A tryptophan sits in a loop of the target, a DsrE family protein from the FCB group, at a site that also takes in helical and strand surfaces. The binder is a 74-residue minibinder that meets this site mainly with its second and third helices.

Target sequence: MNQDNKLAIVWTSADKEVAEKMVFMYAYNAAKFEWWDEINFIIWGPSSKLLSEDTDLQDYIKKMKEVGINIYACKACADMYKVSDKLSEIGIEVKYMGKPLTQYLQEDNKVITF

Starting binder: NNMSPEEFRAMLRAMTNKQLKRLLMRMLAEINAAGKPTRQQIDQFGDVNKQLFGQLDRDEERRRLGLPPSSHDQ

In silico complex, binder last:
């Protein structure tokens, strides 16, 4: 029974310091040390543009995928910033996230937003 | 709150893994409730991340090598 040990991280900030010092470092290490049974990492809003432009963050995302974090980019946001193809090229699943996020909030994830 | 960055990091170095994890989770909850972190919160959260996960990495290596647990390891 591990439904309550799931984390959803909604990353919205375009501040690279927030990404590196807070969001990515926590997510990567919490996954590595198995603090959560499942981590869902949602790229939502202006973070989509930041990620598409920053190779350091793209490299970090690769490490996060390697430790088992599920990473999604919101398609509506990625299309708005015209970065859907770029995010797909770096290996991020781009899909509509409104219903999944609602489900995380209502049912089975602890949810934090950055 | 009024600690210099060096004083804050010194305090972290004296904490066990359990104490650091508790602090990290408290800071996370405070930041999430407030919406956007201040610059100080970003830096302090980063310091706690680095200290805790650095200690956990070292403790894991000690266990792999068959060494006794450190004073930080709970």
């Amino acid at each position: 029974m591990n439904q309550d040990n799931k984390l959803a991280i909604v990353w919205t900030s375009a501040d690279k310091e927030v990404a590196e010092k807070m969001v990515f470092m926590y997510a990567y290490n919490a996954a590595k040390f198995e603090w959560w049974d499942e981590i869902n990492f949602i790229i939502w809003g202006p973070s989509s543009k930041l990620l598409s432009e920053d190779t350091d963050l793209q490299d970090y995302i690769k490490k996060m995928k390697e430790v088992g974090i599920n990473i999604y980019a919101c398609k509506a946001c990625a299309d708005m910033y015209k970065v859907s193809d770029k995010l797909s090229e770096i290996g991020i699943e781009v899909k509509y996230m409104g219903k999944p996020l609602t489900q995380y909030l209502q049912e089975d994830n602890k949810v934090i937003t950055f | 709150n009024n600690m210099s960055p060096e004083e804050f990091r010194a305090m972290l170095r004296a904490m066990t893994n359990k104490q650091l994890k508790r602090l990290l989770m408290r800071m996370l909850a405070e930041i999430n409730a407030a919406g956007k972190p201040t610059r100080q919160q970003i830096d302090q959260f980063g310091d706690v991340n680095k200290q805790l996960f650095g200690q956990l990495d070292r403790d894991e290596e000690r266990r792999r090598l068959g060494l006794p647990p450190s004073s930080h390891d709970q």

Nothing here is measured in a lab: every structure and every outcome is a computed prediction. Each variant carries a mutation in the template, the best design so far, and is compared with it. The starting binder is the first template.

## Tyrosine at position 49

Asn49, on binder helix 3, hydrogen-bonds to the backbone of target Lys21 and rests against target Met25. Were the binder to carry tyrosine in place of Asn49, how would it fare?

Likely far worse than the template. No reliable bound arrangement emerges, so there are no new contacts to interpret. A rigid ring may be too bulky so near the target's backbone.

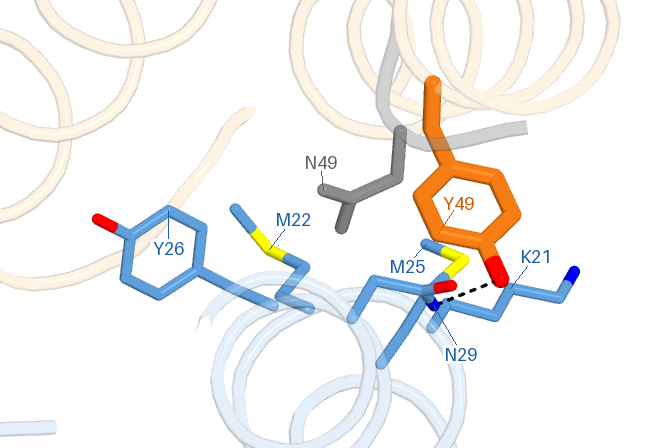
Tyrosine (orange) in place of binder Asn49 (gray), with target residues including Lys21, Met25 and Tyr26 in blue. Throughout, dashed lines are the polar contacts of just the one model drawn; a bond that most other predictions lack is treated as absent in the text.

## Asparagine at position 43

Binder Asp43, on helix 3, forms a salt bridge with target Lys21 but lies near the like charge of target Glu17. What is the verdict on asparagine in place of Asp43?

No real change is predicted, and the template stays. Asn43 hydrogen-bonds to target Lys21. Removing the charge plausibly gives up an attraction and a repulsion that roughly cancel.

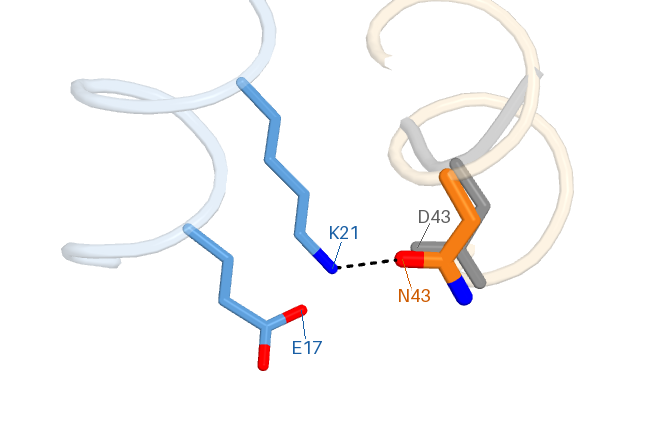
Asparagine in place of binder Asp43, with target Glu17 and Lys21.

## Tyrosine at position 39

Arg39, early in binder helix 3, makes a salt bridge with target Asp15. Does tyrosine in place of Arg39 affect binding?

It seems to: predicted binding weakens. Tyr39 finds no lasting partner on the target. The missing salt bridge may contribute, though a large ring with nothing to rest on could carry its own cost.

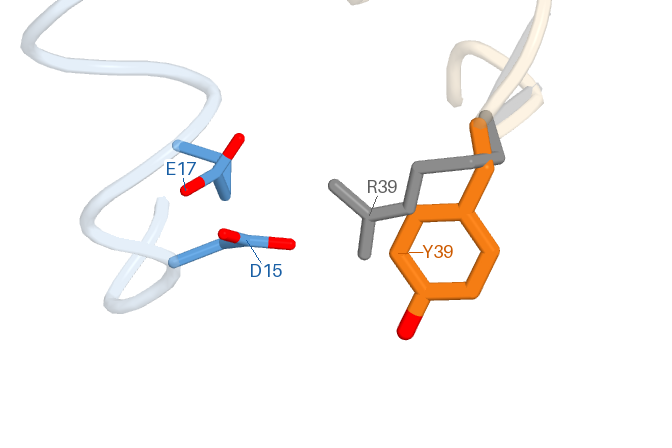
Tyrosine in place of binder Arg39, with target Asp15 and Glu17.

## Phenylalanine at position 21

The binder's own Lys21, on helix 2, lies against the loop tryptophan, target Trp35. Is a variant with phenylalanine in place of Lys21 going to bind worse, better or about equally?

Far worse, by prediction. Phe21 still touches Trp35, while binder Pro37 loses its contact with target Met22. A stiff ring replacing a flexible, charged chain may shift how the binder sits.

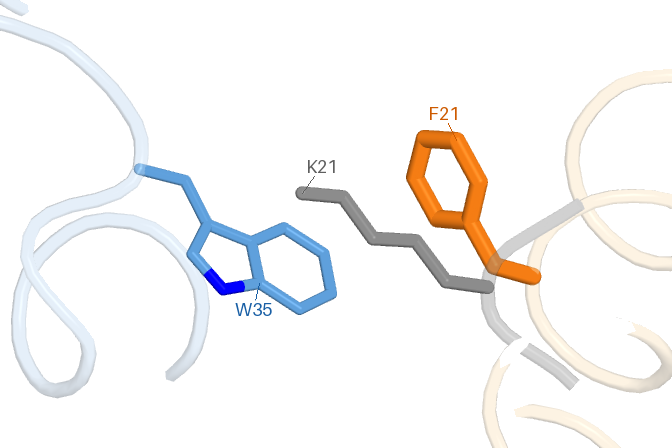
Phenylalanine in place of binder Lys21, with target Trp35.

## Valine at position 56

Leu56, on binder helix 3, nestles against target Phe33 and Trp35. Does valine in place of Leu56 raise, lower or preserve binding?

It lowers predicted binding. Val56 keeps Phe33 but loses Trp35, and binder Glu60 now meets Phe33. Valine is probably too short to span both rings, and it is also less at home in a helix.

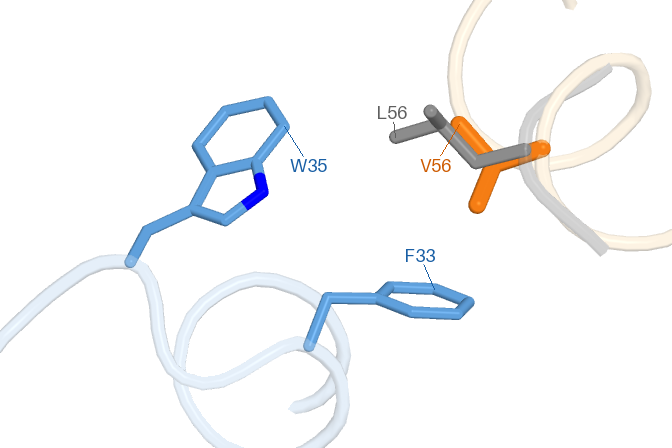
Valine in place of binder Leu56, with target Phe33 and Trp35.

## Methionine at position 53

Binder Phe53, a turn earlier on helix 3, sits among target Asn29, Phe33 and Trp35. How would the binder fare with methionine in place of Phe53?

Likely worse than the template. Met53 retains only Asn29. Elsewhere, binder Met25 and Phe45 gain target Tyr26, binder Asn49 trades its hydrogen bond with target Lys21 for one with Asn29, and binder Lys50 leaves target Met25. This reshuffling apparently cannot replace ring-to-ring packing.

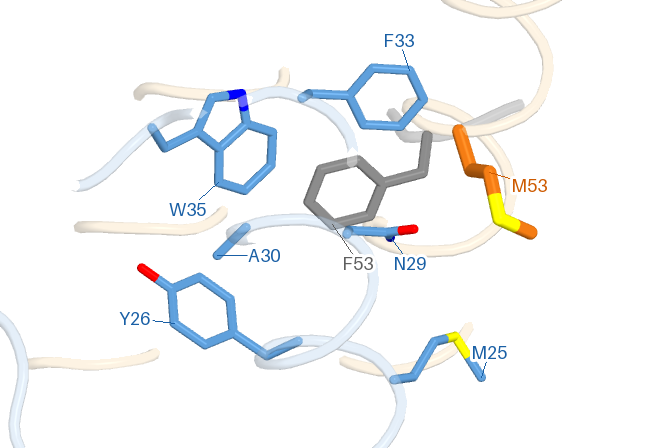
Methionine in place of binder Phe53, with target residues including Asn29, Phe33 and Trp35.

## Aspartate at position 53

The template still has Phe53 against target Asn29, Phe33 and Trp35. What is the verdict on aspartate in place of Phe53?

Very unfavorable: much weaker binding is expected. The binder cannot be placed on the target with confidence. A small, charged carboxylate prefers water and is probably costly to bury beside aromatic rings.

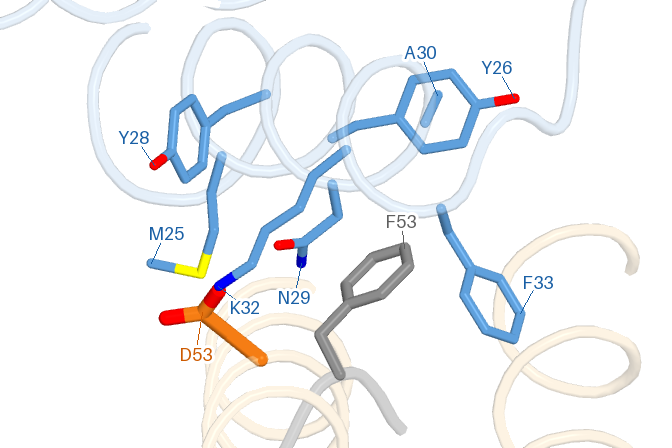
Aspartate in place of binder Phe53, with target residues including Asn29, Lys32 and Phe33.

## Alanine at position 56

Binder Leu56 spans target Phe33 and Trp35 in the template. Does alanine in place of Leu56 affect binding?

It seems to: computed binding weakens greatly, and the structure of the complex becomes uncertain. Alanine offers only a methyl group. Taken with valine, this suggests that the penalty grows as nonpolar bulk is removed here.

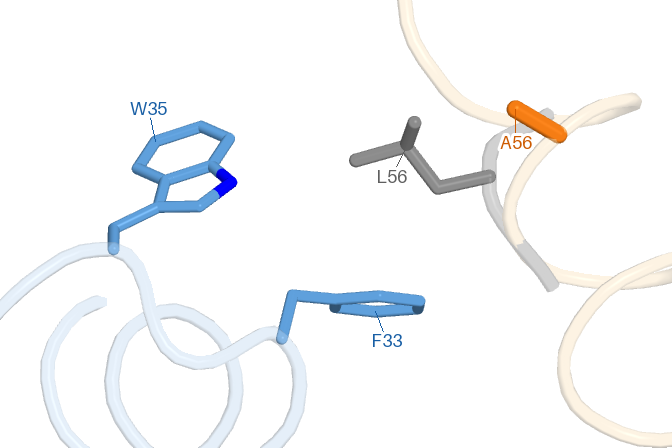
Alanine in place of binder Leu56, overlaid on the template's pose, with target Phe33 and Trp35.

## Leucine at position 53

Binder Phe53 presents a flat ring to target Asn29, Phe33 and Trp35. Will a variant with leucine in place of Phe53 bind worse, better or about equally?

Far worse, the prediction says, with no trustworthy placement of the binder. Both leucine and methionine are hydrophobic, so the position seems to depend on the ring's shape and reach as well as its nonpolar character.

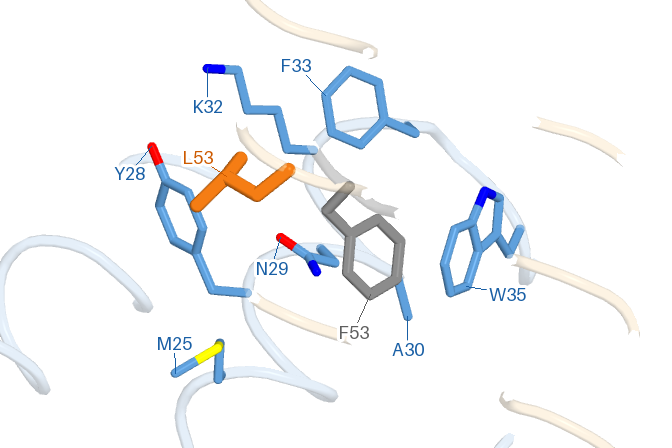
Leucine in place of binder Phe53, with target residues including Asn29, Phe33 and Trp35.

## Glutamine at position 32

Asn32, on binder helix 2, meets a target strand, touching Ile112 and hydrogen-bonding to the backbone of Thr113. Does glutamine in place of Asn32 raise, lower or preserve binding?

It raises predicted binding, and this variant becomes the template. Gln32 has the same partners, so the contacts alone do not explain the gain. An extra methylene may let the amide reach the strand with less strain.

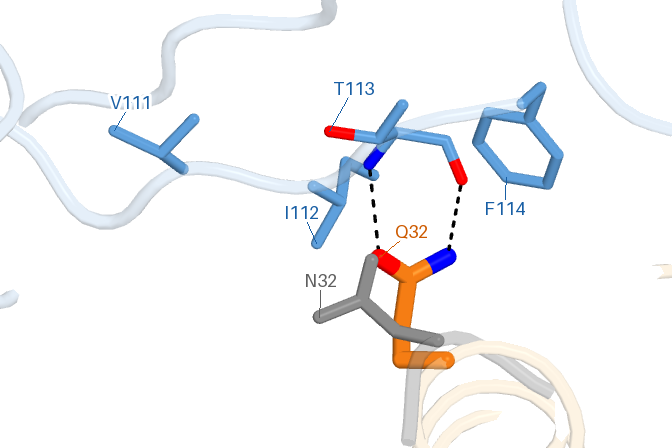
Glutamine in place of binder Asn32, with target Val111, Ile112, Thr113 and Phe114.

## Glutamine at position 49

In the new template, binder Asn49 hydrogen-bonds to the backbone of target Lys21 and touches target Met25 and Tyr26. Were the binder to carry glutamine in place of Asn49, how would it fare?

Likely better, and the template now carries both Gln32 and Gln49. Gln49 keeps the packing and hydrogen-bonds to the backbone of target Lys21, Met22 and Tyr26. An amide can both donate and accept hydrogen bonds, and the longer chain appears to bring it within reach of more of the target helix.

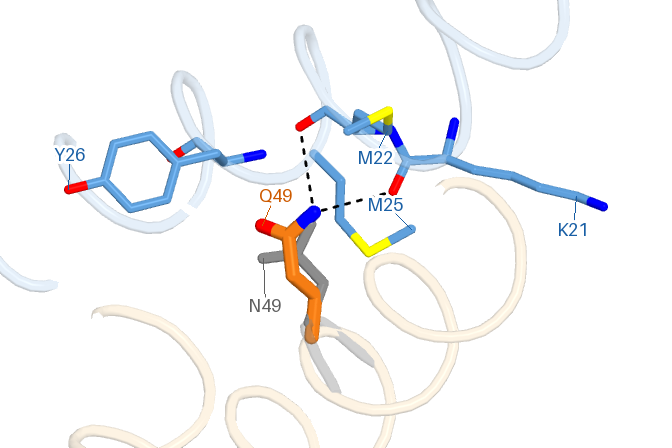
Glutamine in place of binder Asn49, with target Lys21, Met22, Met25 and Tyr26.

## Leucine at position 60

Glu60, far along binder helix 3, only grazes target Phe33. What is the verdict on leucine in place of Glu60?

Indifferent: no real change is computed, so Glu60 stays. Leu60 makes no consistent target contact, although binder Leu24 picks up target Trp35. Position 60 probably lies too far out for a nonpolar side chain to be buried.

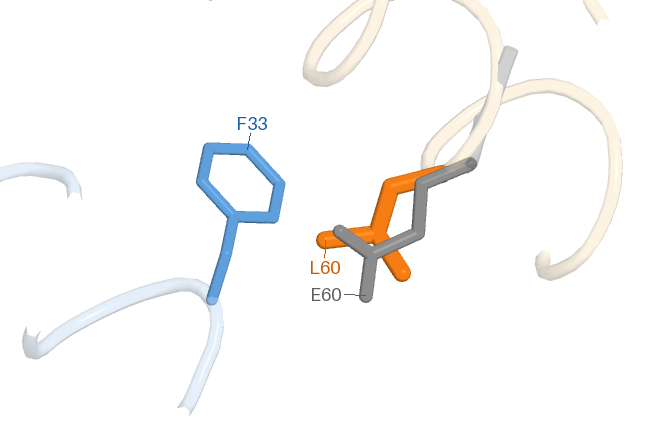
Leucine in place of binder Glu60, with target Phe33.

## Glutamate at position 57

Binder Asp57, on helix 3, forms a salt bridge with target Lys32. Does glutamate in place of Asp57 affect binding?

It does not appear to in the prediction, and the template is unchanged. Glu57 keeps the salt bridge, and binder Glu60 settles against target Phe33. A flexible lysine can presumably meet an acid of either length.

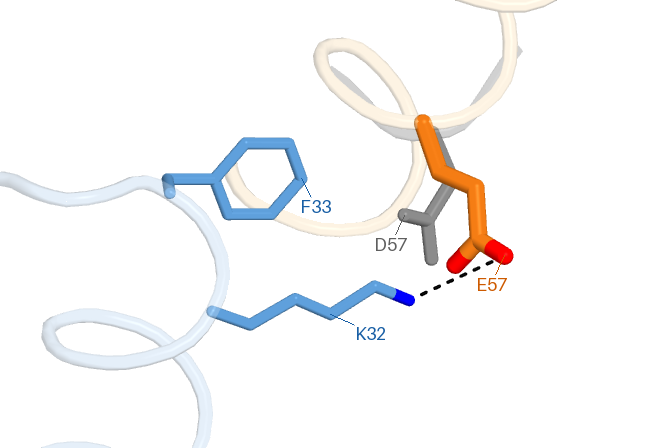
Glutamate in place of binder Asp57, with target Lys32 and Phe33.

## Phenylalanine at position 21, with both glutamines

Binder Lys21 still leans on target Trp35 in the current template. With phenylalanine in place of Lys21, is this variant going to bind worse, better or about equally?

Worse, as modelled. Phe21 touches Trp35, and binder Leu56 gains that contact as binder Leu52 loses it. Binder Leu24 also leaves target Tyr26, and binder Gln32 leaves target Ile112. In both templates, the ring seems to keep its local contact at the expense of packing elsewhere.

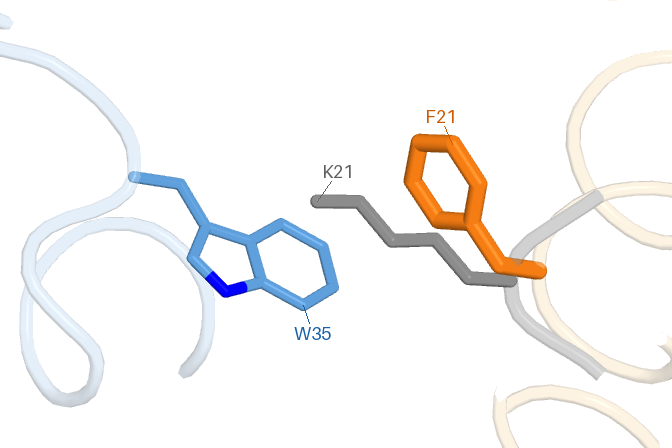
Phenylalanine in place of binder Lys21, shown with target Trp35.

## Histidine at position 39

Binder Arg39 now forms salt bridges with both Asp15 and Glu17 of the target. Does histidine in place of Arg39 raise, lower or preserve binding?

It roughly preserves predicted binding, and the template keeps arginine. His39 holds no stable contact with the target, so these salt bridges appear dispensable here. The contacts do not explain why tyrosine costs more; its size or the different template could be responsible.

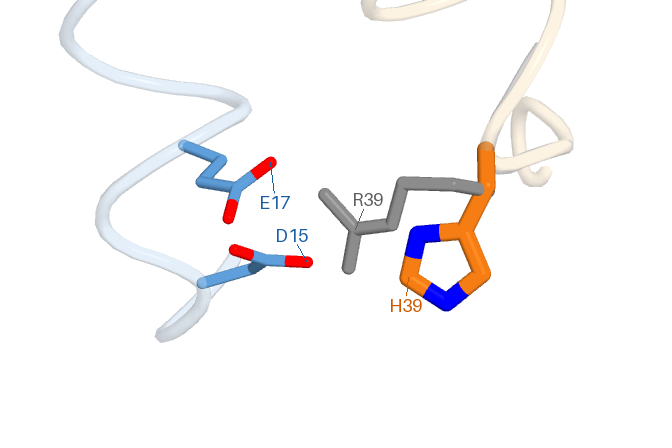
Histidine in place of binder Arg39, with target Asp15 and Glu17.

## Arginine at position 21

The long chain of binder Lys21 rests on target Trp35. How would the binder fare with arginine in place of Lys21?

Likely on par with the template, which keeps lysine. Arg21 also lies against Trp35. Unlike phenylalanine, both residues offer a flexible stem and a positive tip, which may suit the tryptophan ring while staying comfortable in water.

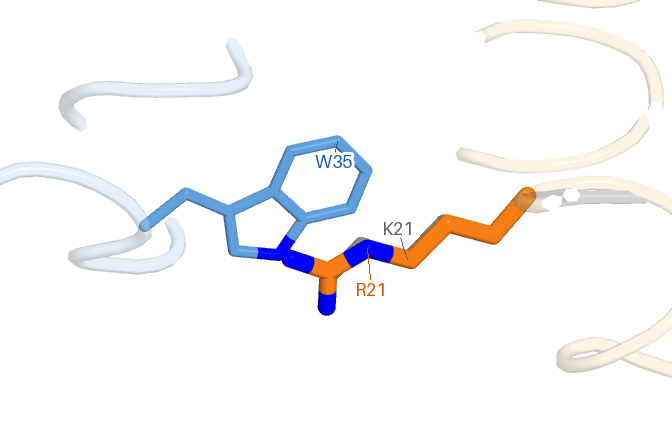
Arginine in place of binder Lys21, with target Trp35.

## Valine at position 49

Binder Gln49 hydrogen-bonds to the target backbone at Lys21, Met22 and Tyr26, and presses against target Met25 and Tyr26. What is the verdict on valine in place of Gln49?

Strongly unfavorable: predicted binding is much weaker. Val49 touches only target Met25, and new contacts from binder Arg39 to target Glu17 and binder Asp57 to target Phe33 do not compensate. Valine's side chain cannot hydrogen-bond. Given the tyrosine result too, this spot seems to call for a slender amide.

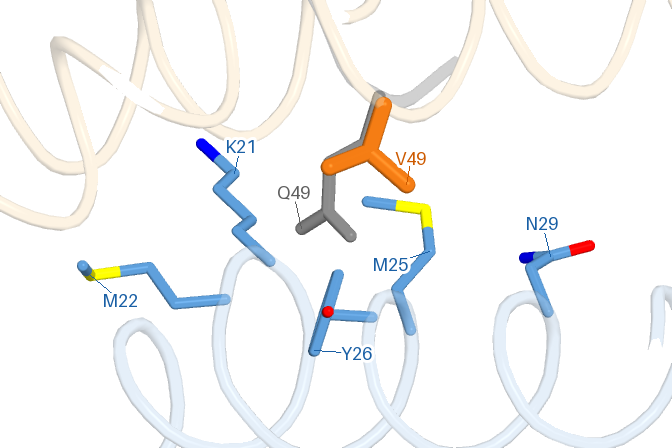
Valine in place of binder Gln49, with target residues including Lys21, Met22, Met25 and Tyr26.

## Serine at position 28

Leu28, on binder helix 2, covers Ile112 and Phe114 of the target strand. Does serine in place of Leu28 affect binding?

It seems to: modelled binding weakens. Ser28 merely brushes Ile112, and binder Leu56 takes over from Leu52 against target Trp35. A small polar side chain probably leaves the strand's hydrophobic patch poorly covered.

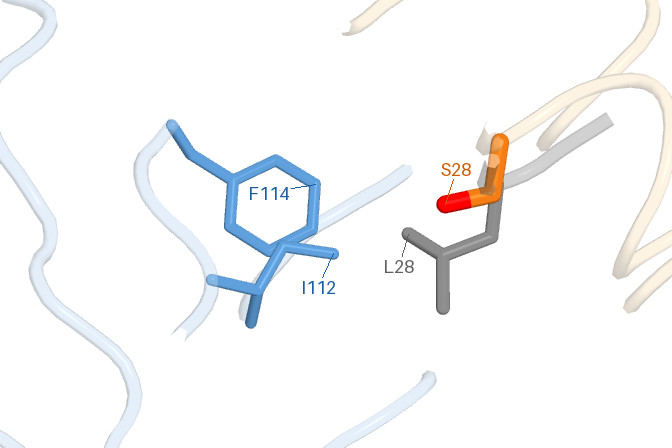
Serine in place of binder Leu28, with target Ile112 and Phe114.

## What the target wants

The best design carries glutamine in place of Asn32 and glutamine in place of Asn49. It is predicted to bind far better than the starting binder, and its interface is modelled with confidence.

Final binder: NNMSPEEFRAMLRAMTNKQLKRLLMRMLAEIQAAGKPTRQQIDQFGDVQKQLFGQLDRDEERRRLGLPPSSHDQ

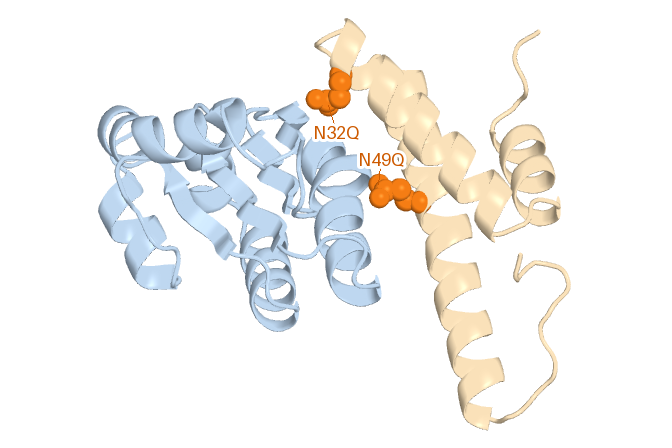
The whole final complex, with the target in pale blue, the binder in pale orange, and binder Gln32 and Gln49 as orange spheres.

The predictions favor a binder that reaches the target's backbone with amides. Glutamine does better than asparagine both at binder position 32, facing the strand at target Thr113, and at position 49, facing the helix that holds target Lys21, Met22 and Tyr26. Tyrosine and valine are both to be avoided at 49.

They also favor full-sized hydrophobic side chains on the target's nonpolar patches: phenylalanine at binder position 53 against target Phe33 and Trp35, leucine at 56 beside the same rings, and leucine at 28 over target Ile112 and Phe114. Every replacement tried at these positions lowers predicted binding, even those that remain hydrophobic. Yet an aromatic residue on the target does not always call for an aromatic partner. At binder position 21, next to target Trp35, lysine or arginine is preferred to phenylalanine.

The other charged positions tested are more forgiving. Histidine at binder position 39, asparagine at 43, glutamate at 57 and leucine at 60 each leave predicted binding about the same, although tyrosine at 39 is disfavored. Above all, the predictions favor keeping the hydrophobic packing intact and giving the backbone-facing amides enough length to reach their partners.